# Fitting a minibinder to a mixed polar and nonpolar site

A surface that mixes hydrocarbon with charge poses a chemical problem: a binder must cover the nonpolar side chains while giving partners to any polar groups it cuts off from water. Citrate lyase holo-[acyl-carrier protein] synthase from Streptococcus presents such a surface, with leucine and methionine lying beside arginine and glutamate.

Target sequence: MSKTSIFNGPTVSLEDMLQAREGRSFRQKSLMEKYPHTSLLCATMNIPGPVKTSEKLGQAFTIIIDMVKKTLADHILFDKTISPKTGWEYYMVSTLPAVEFKKRLIAIEESSDLGRLMDLDVLEKVETGLLNPISRTDLGKEPRKCFICSEVAKECGRSRKHSVEQMQEVISQMIDGALDRCPD

Starting minibinder, 72 residues: METFAELAKKGYSLKEILIDRFLPDDTEEGMKQAKYFLGPSYDYESVKEFREFLENITEEELEDIVFNPEPN

Backbone model:
Amino acid sequence: MSKTSIFNGPTVSLEDMLQAREGRSFRQKSLMEKYPHTSLLCATMNIPGPVKTSEKLGQAFTIIIDMVKKTLADHILFDKTISPKTGWEYYMVSTLPAVEFKKRLIAIEESSDLGRLMDLDVLEKVETGLLNPISRTDLGKEPRKCFICSEVAKECGRSRKHSVEQMQEVISQMIDGALDRCPD
Amino acid sequence: METFAELAKKGYSLKEILIDRFLPDDTEEGMKQAKYFLGPSYDYESVKEFREFLENITEEELEDIVFNPEPN
């Protein structure tokens, strides 16, 4: 399959992305208020460029979210998927302590190329009422590696070493490979 | 409280909006929330250094961050 079959969905604007980020923050806060003393998963795909959704991006998202649901089935208090044009979002309120929740989710992120495209964020509410994200470094884990080179992903991204087009090309190969193994 | 989009329509820059939302009182908590918004590469030793970063970043760089998120 060509890379154009992956990035063939609608383009989004800066205003769309700002509204999406603010909407996520609102949903996170609302869920943690409704479910005190729990852990929250907010799952998104890490997709560069103005096309954030497509049929195949949605299929890739669904494959990983189905794995998350299966792996954590006994610990779900609430879950919900939304599919705005700015990118699919999945939310899970869990009975697992935040550190254990994050460890299991990192294992899923590291289990496959599709997992590497996911950003499986775990948040918990602190005493100030703010939401505290659990980082890989909080757990003593190594930071993520770049898809294209061996550098630490955050340093590679900050230096803008790879173009959006290069990143999209690699992502297309990762998704095409995974969907060929799971054609449905 | 006004949304980011509403503030942008009033002519506030993205950096002004982010500083006002995350660092109104220059707290470590606000810095952590802003880091979550911007991405893990935006890790600073102090709130003062982080505020200086936000004051000096270009609008183009901020827009790029919004479009091209970093994974956690």
């Amino acid at each position: 399959m060509s890379k154009t079959s992956i990035f063939n969905g609608p383009t989004v604007s800066l205003e769309d992305m700002l509204q999406a980020r603010e909407g996520r923050s609102f949903r996170q806060k609302s869920l943690m208020e409704k479910y005190p003393h729990t852990s929250l998963l907010c799952a998104t795909m890490n997709i560069p460029g103005p096309v954030k959704t497509s049929e195949k991006l949605g299929q890739a998202f669904t494959i990983i979210i189905d794995m998350v649901k299966k792996t954590l089935a006994d610990h779900i208090l609430f879950d919900k998927t939304i599919s705005p044009k700015t990118g699919w979002e999945y939310y899970m309120v869990s009975t697992l302590p935040a550190v254990e929740f994050k460890k299991r989710l990192i294992a899923i992120e590291e289990s496959s190329d599709l997992g590497r495209l996911m950003d499986l964020d775990v948040l918990e509410k602190v005493e100030t009422g703010l939401l505290n994200p659990i980082s890989r470094t909080d757990l003593g884990k190594e930071p993520r590696k770049c898809f294209i080179c061996s550098e630490v992903a955050k340093e590679c991204g900050r230096s803008r070493k790879h173009s959006v087009e290069q990143m999209q090309e690699v992502i297309s190969q990762m998704i095409d490979g995974a969907l060929d193994r799971c054609p449905d | 409280m006004e949304t980011f989009a509403e503030l942008a329509k009033k002519g506030y820059s993205l950096k002004e909006i982010l500083i006002d939302r995350f660092l109104p009182d220059d707290t470590e908590e606000g810095m952590k929330q802003a880091k979550y918004f911007l991405g893990p590469s935006y890790d600073y030793e102090s709130v003062k250094e982080f505020r200086e970063f936000l004051e000096n970043i270009t609008e183009e760089e901020l827009e790029d961050i919004v479009f091209n998120p970093e994974p956690n």

Each design modifies the incumbent, the best design so far. All structures and changes in binding come from computer prediction rather than experiment.

## 1. Binder positions 33 and 66

This design changes glutamine 33 to tryptophan and valine 66 to glutamine. In binder helix 3, Gln33 touches target Leu130 and hydrogen-bonds to the Leu131 backbone. In helix 5, Val66 covers target Leu14, Met17 and Leu18.

The pair is predicted to be strongly deleterious. Trp33 only grazes the target and loses the hydrogen bond, while Gln66 leaves target Met17 and bonds to Arg21. Either substitution could be responsible.

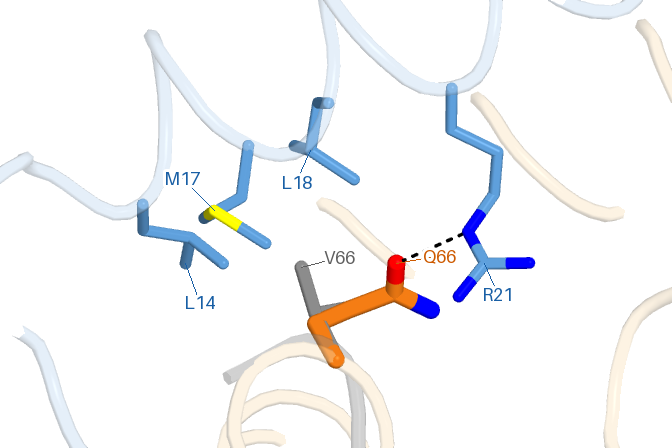
Valine 66 to glutamine, with the old side chain gray, the new one orange, and target Leu14, Met17, Leu18 and Arg21 blue. In every panel, a dashed line is a polar contact in that particular model; some don't hold up in repeat predictions, and the text doesn't count them.

## 2. Binder positions 2 and 4

The substitutions are glutamate 2 to arginine and phenylalanine 4 to arginine. Glu2 scarcely reaches target Glu22, whereas Phe4, in helix 1, rests against target Leu18 and Glu22.

The predicted effect is deleterious. Arg2 finds no stable partner, though Arg4 forms salt bridges with target Glu15 and Glu22. These may be poor compensation for a hydrophobic ring, but the substitutions are not tested separately.

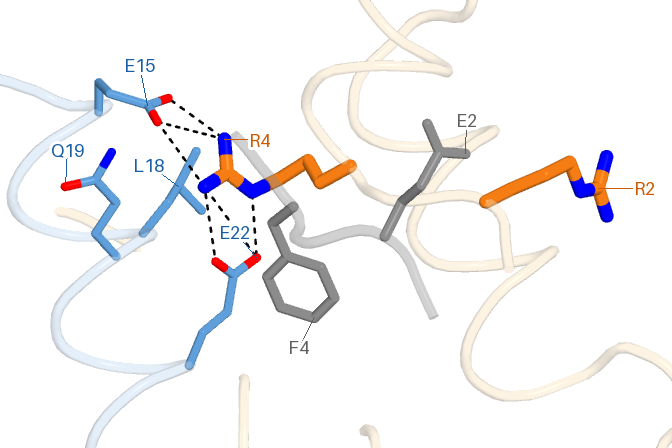
Phenylalanine 4 to arginine and glutamate 2 to arginine, with target Glu15, Leu18 and Glu22.

## 3. Binder position 72

At the binder's C terminus, the change is asparagine 72 to aspartate. Asn72 hydrogen-bonds to target Asp121 and, through its backbone, to Asp119 and Arg144.

This is predicted to be neutral and is not kept. Asp72 gives up target Asp121 for a salt bridge with Lys102 and hydrogen bonding to Arg136, plausibly an even trade.

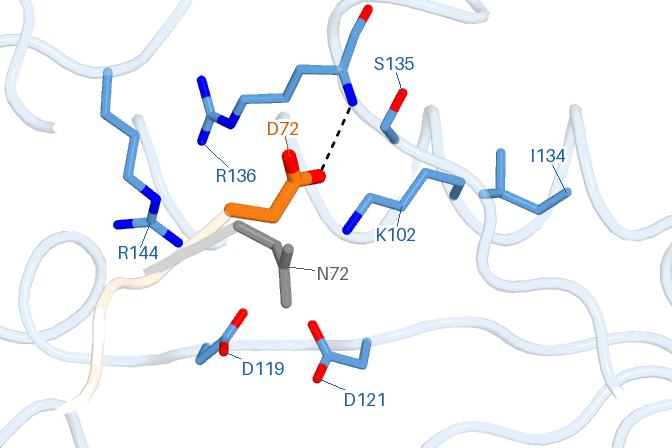
Asparagine 72 to aspartate, among target Lys102, Asp119, Asp121, Arg136 and Arg144.

## 4. Binder position 67

Changing phenylalanine 67 to serine removes a helix 5 ring that contacts target Val12, Ser13, Leu14, Met17 and Pro50.

The prediction is neutral, so the start remains the incumbent. Ser67 loses those contacts but retains a backbone hydrogen bond to target Lys52, suggesting that the main chain matters more here than the ring.

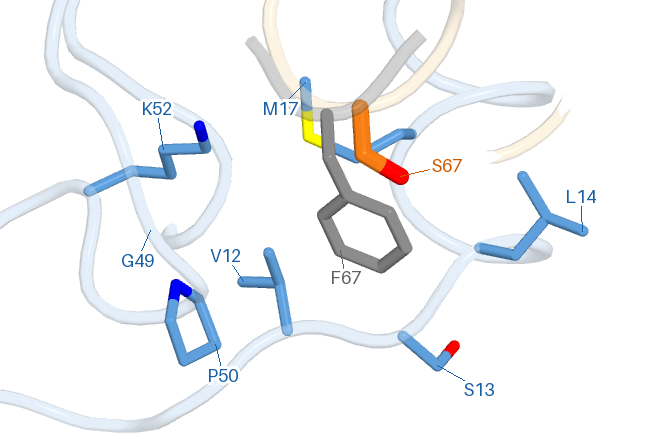
Phenylalanine 67 to serine, near target Val12, Met17, Pro50 and Lys52.

## 5. Binder position 40

In the loop after helix 3, the substitution is proline 40 to isoleucine. Pro40 lies against target Lys154.

The change is predicted to be beneficial, and this design becomes the incumbent. Ile40 merely brushes target Arg158, but binder Phe37 now reaches target Glu22, and the backbone of binder Leu38 replaces that of Ile65 in bonding to target Arg21. Removing proline's rigid ring probably lets the neighboring residues settle differently.

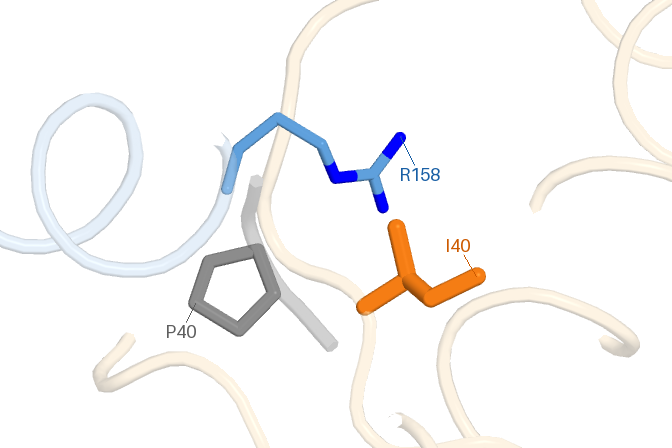
Proline 40 to isoleucine near target Arg158, with the old binder superimposed on the new pose.

## 6. Binder positions 14 and 42

This design changes leucine 14 to tyrosine in helix 2 and tyrosine 42 to glutamate in a loop. The old residues touch target Leu18 and Arg158, respectively.

Together they are predicted to be beneficial, and both are carried forward. Tyr14 spans target Leu14, Glu15 and Leu18, while Glu42 only skims target Arg158. Binder Glu59 and Leu62 also meet target Leu14. Broader coverage of the target helix is a likely reason, although neither substitution is isolated.

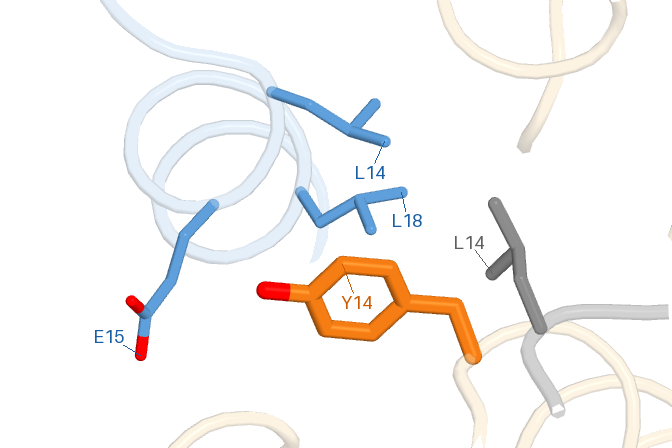
Binder leucine 14 to tyrosine, facing target Leu14, Glu15 and Leu18.

## 7. Binder positions 5 and 38

Here the changes are alanine 5 to histidine and leucine 38 to aspartate. Ala5 lightly touches target Glu15 and Gln19; Leu38, in helix 3, offers its backbone to target Arg21.

The design is predicted to be strongly deleterious. His5 hydrogen-bonds to target Glu15, but Asp38 loses the backbone bond, and binder Phe37 no longer rests on target Arg21 and Glu22. Aspartate, a poor helix former, may unsettle this segment, though histidine could share the blame.

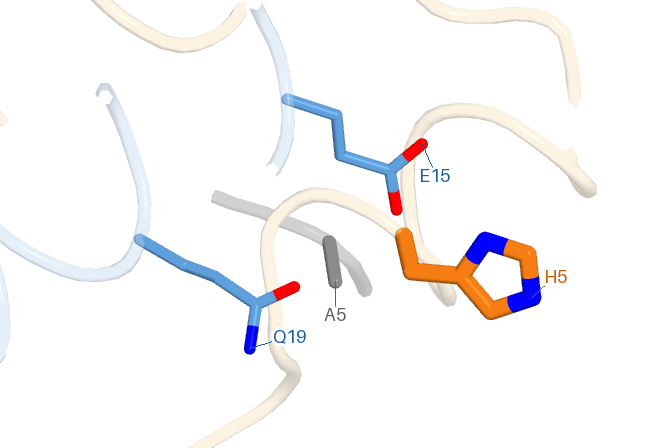
Alanine 5 to histidine, beside target Glu15 and Gln19.

## 8. Binder positions 4 and 67

Aliphatic side chains replace rings: phenylalanine 4 to isoleucine and phenylalanine 67 to leucine. Phe4 contacts target Leu18 and Glu22, and Phe67 contacts target Val12, Ser13, Met17, Gly49 and Pro50.

The predicted effect is beneficial, and both join the incumbent. Ile4 preserves the ring's contacts. Leu67 touches less but keeps target Pro50 and backbone bonds to Gly49 and Lys52. Binder Val66 gains target Leu18, and the binder's tail bonds to target Asn46, so the smaller side chains may allow better seating.

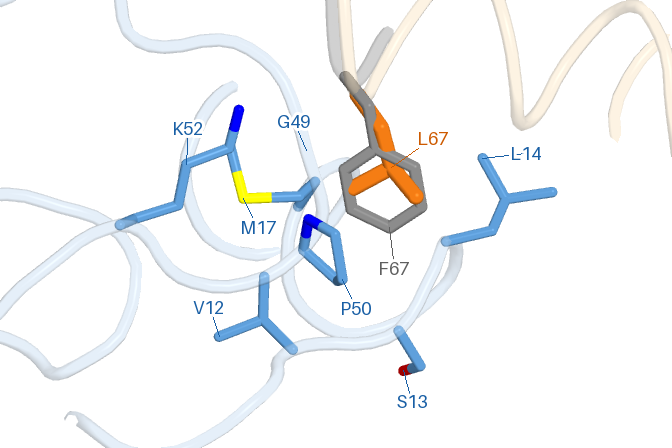
Phenylalanine 67 to leucine, near target Met17, Gly49, Pro50 and Lys52.

## 9. Binder positions 62 and 66

Bulk shifts along helix 5 with leucine 62 to phenylalanine and valine 66 to alanine. Both old residues touch target Leu14, and Val66 also covers target Met17 and Leu18.

The exchange is predicted to be deleterious. Phe62 adds target Leu18, but Ala66 keeps only its backbone bond to target Arg21. A larger neighbor apparently cannot replace the packing lost at position 66.

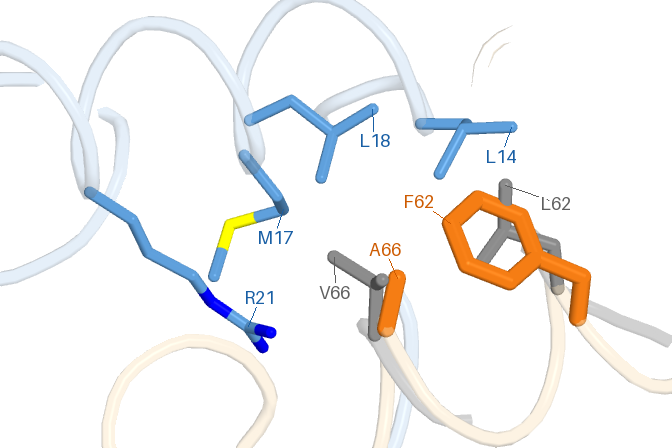
Valine 66 to alanine and leucine 62 to phenylalanine, with target Leu14, Met17, Leu18 and Arg21.

## 10. Binder positions 21 and 59

Amides replace charges: arginine 21 to glutamine and glutamate 59 to asparagine. Binder Arg21, in helix 2, forms a salt bridge with target Glu22; binder Glu59 touches target Leu14.

This design is predicted to be neutral, and the incumbent stands. Gln21 has no lasting contact, while Asn59 still meets target Leu14. The salt bridge seems dispensable, perhaps because water serves those charges nearly as well.

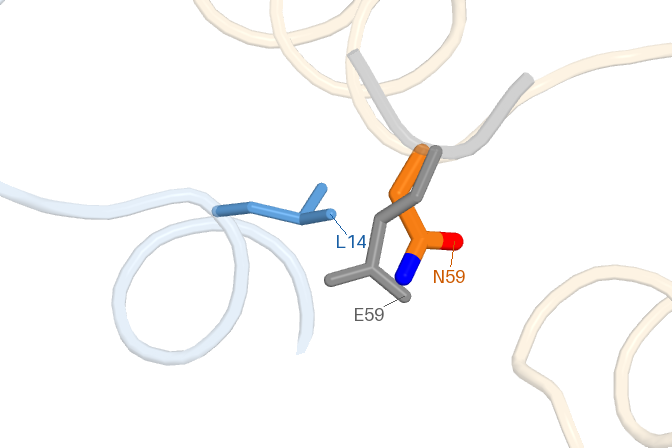
Glutamate 59 to asparagine, beside target Leu14.

## 11. Binder positions 65 and 69

The substitutions are isoleucine 65 to tyrosine and proline 69 to threonine. Ile65, in helix 5, grazes target Arg160, and the backbone of Pro69, in the tail, bonds to target Asn46.

The prediction is deleterious. Tyr65 brushes target Arg21, and the Thr69 backbone switches to that same arginine. Binder Leu67 loses its bond to target Gly49, and binder Asp43 its salt bridge with target Lys154. Either change might displace the tail.

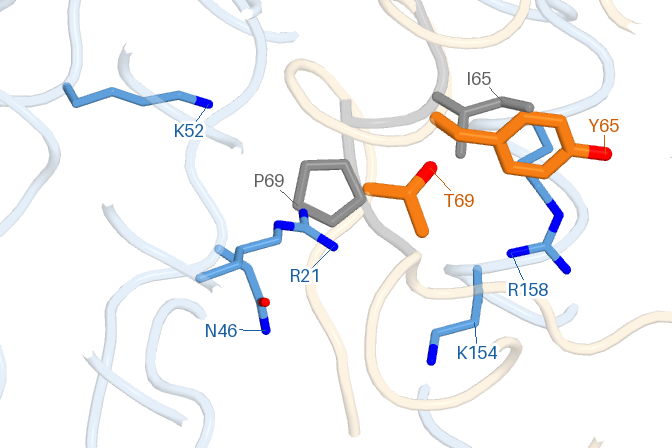
Proline 69 to threonine and isoleucine 65 to tyrosine, with target Arg21, Asn46 and Lys154.

## 12. Binder positions 67 and 70

This design returns leucine 67 to phenylalanine and shortens glutamate 70 to aspartate. Leu67 meets target Gly49, Pro50 and Lys52; Glu70 meets target Asn46 and Lys154.

The pair is predicted to be neutral and is set aside. Phe67 regains target Val12, Ser13 and Met17, and Asp70 keeps the glutamate's partners. As in design 4, the ring's extra contacts appear to add little.

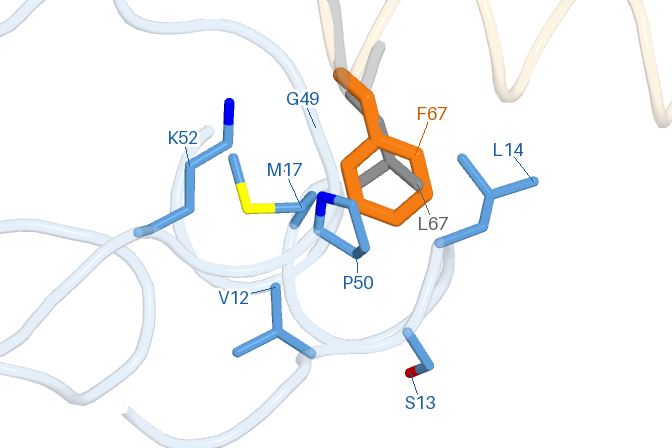
Leucine 67 to phenylalanine, near target Val12, Ser13, Met17 and Pro50.

## 13. Binder positions 4 and 29

The changes are isoleucine 4 to leucine and glutamate 29 to leucine. Ile4 lies on target Leu18 and Glu22, and Glu29, in helix 3, on target Leu130.

A neutral prediction leaves the incumbent in place. Leu4 reproduces the isoleucine's contacts, and Leu29 adds target Asn132. Position 4 seems to accept either branching pattern.

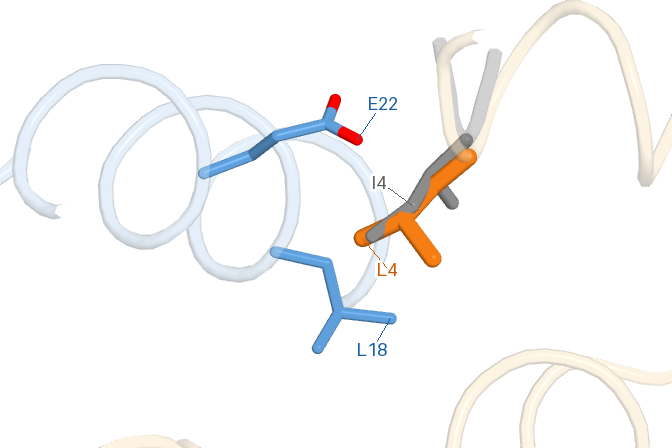
Isoleucine 4 to leucine, against target Leu18 and Glu22.

## 14. Binder positions 62 and 66

This design changes leucine 62 to tryptophan and valine 66 to aspartate. Leu62 touches target Leu14, and Val66 sits over target Leu14, Met17 and Leu18.

The combination is predicted to be strongly deleterious. Asp66 forms a salt bridge with target Arg21 but leaves Leu18. Trp62 hardly reaches target Leu14, and binder Glu59 and Glu63 lose it. Placing a carboxylate against hydrocarbon probably costs more than the bridge repays, and tryptophan's bulk may add to the penalty.

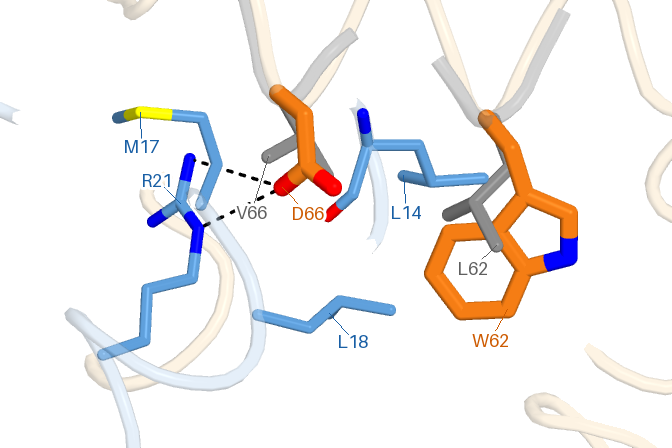
Valine 66 to aspartate and leucine 62 to tryptophan, with target Leu14, Met17, Leu18 and Arg21.

## 15. Binder positions 33 and 66

Now glutamine 33 to lysine accompanies valine 66 to glutamine. Gln33 bonds to the backbone of target Leu131, while Val66 covers target Leu14, Met17 and Leu18.

The result is predicted to be neutral, and neither is kept. Lys33 only skims target Leu130. Gln66 maintains the valine's contacts and hydrogen-bonds to target Arg21. This points to tryptophan as the likelier problem in design 1, although the incumbent has since changed.

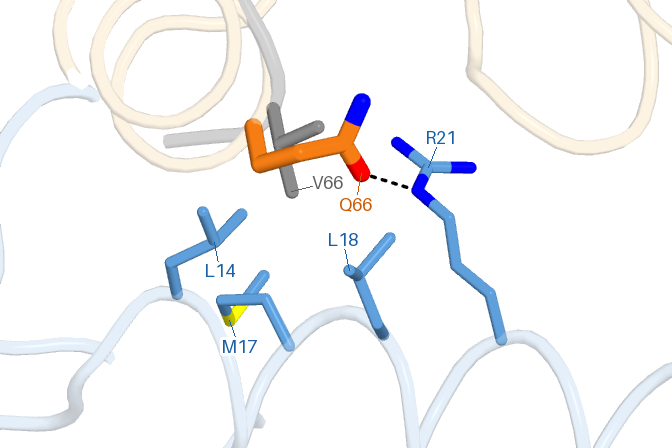
Valine 66 to glutamine, facing target Leu14, Met17, Leu18 and Arg21.

## 16. Binder positions 70 and 72

In the tail, the substitutions are glutamate 70 to aspartate and asparagine 72 to phenylalanine. Glu70 contacts target Asn46 and Lys154; Asn72 bonds to target Asp119, Asp121 and Arg144.

The predicted effect is neutral, so the incumbent stays. Asp70 keeps the same partners. Phe72 loses the bonds to target Asp121 and Arg144 but lies along Pro133, Ile134 and Ser135, so packing may offset the loss.

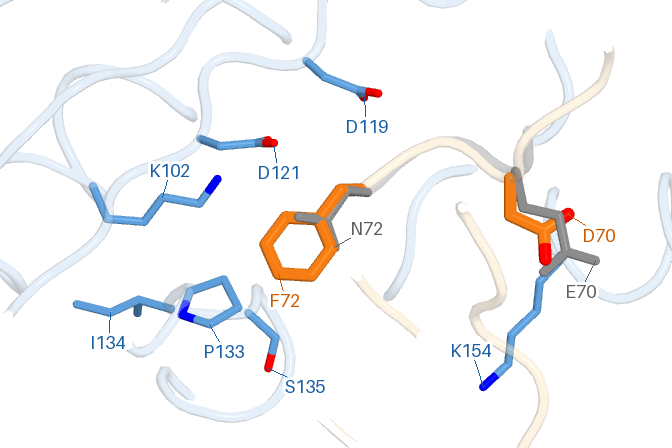
Asparagine 72 to phenylalanine and glutamate 70 to aspartate, with target Asp119, Asp121, Pro133 and Lys154.

## What the target asks of a binder

Design 8 is the best overall, with predicted binding far better than the start's. It carries Ile40 from design 5, Tyr14 and Glu42 from design 6, and its own Ile4 and Leu67.

Final sequence: METIAELAKKGYSYKEILIDRFLPDDTEEGMKQAKYFLGISEDYESVKEFREFLENITEEELEDIVLNPEPN

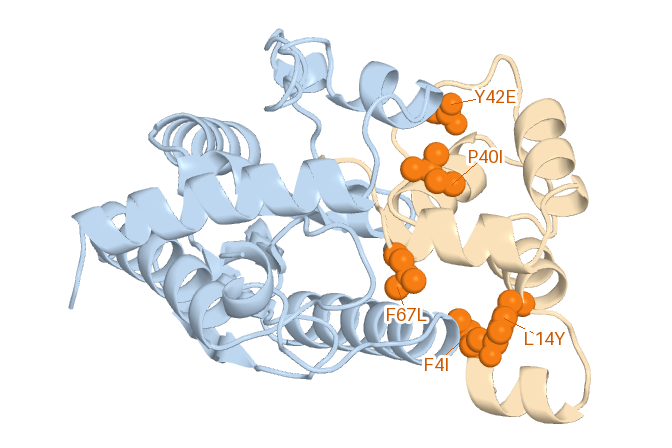
The final complex, with the target pale blue, the binder pale orange, and side chains that differ from the start as orange spheres.

The predictions favor covering target Leu14, Met17 and Leu18 with uncharged side chains that fit. On the binder, that means isoleucine or leucine at 4, tyrosine at 14, leucine at 62 and valine at 66, where glutamine can also be tolerated. Most of these preferences are inferred from paired substitutions.

Around this patch, the favored models rely on backbone hydrogen bonds: binder Phe37, Leu38 and Val66 engage target Arg21, and binder Leu67 engages target Gly49 and Lys52. Isoleucine is preferred to proline at binder position 40, while positions 67 and 72 accept quite different side chains. Binder Tyr36 contacts target Asp121, Leu123 and Pro133, but its importance is untested.

The predictions disfavor designs that put charge at binder positions 4, 38 or 66, shrink 66 to alanine, place large aromatics at 33, 62 or 65, or exchange Pro69 for threonine. Across the series, they reward well-seated nonpolar packing and backbone bonding more consistently than added salt bridges.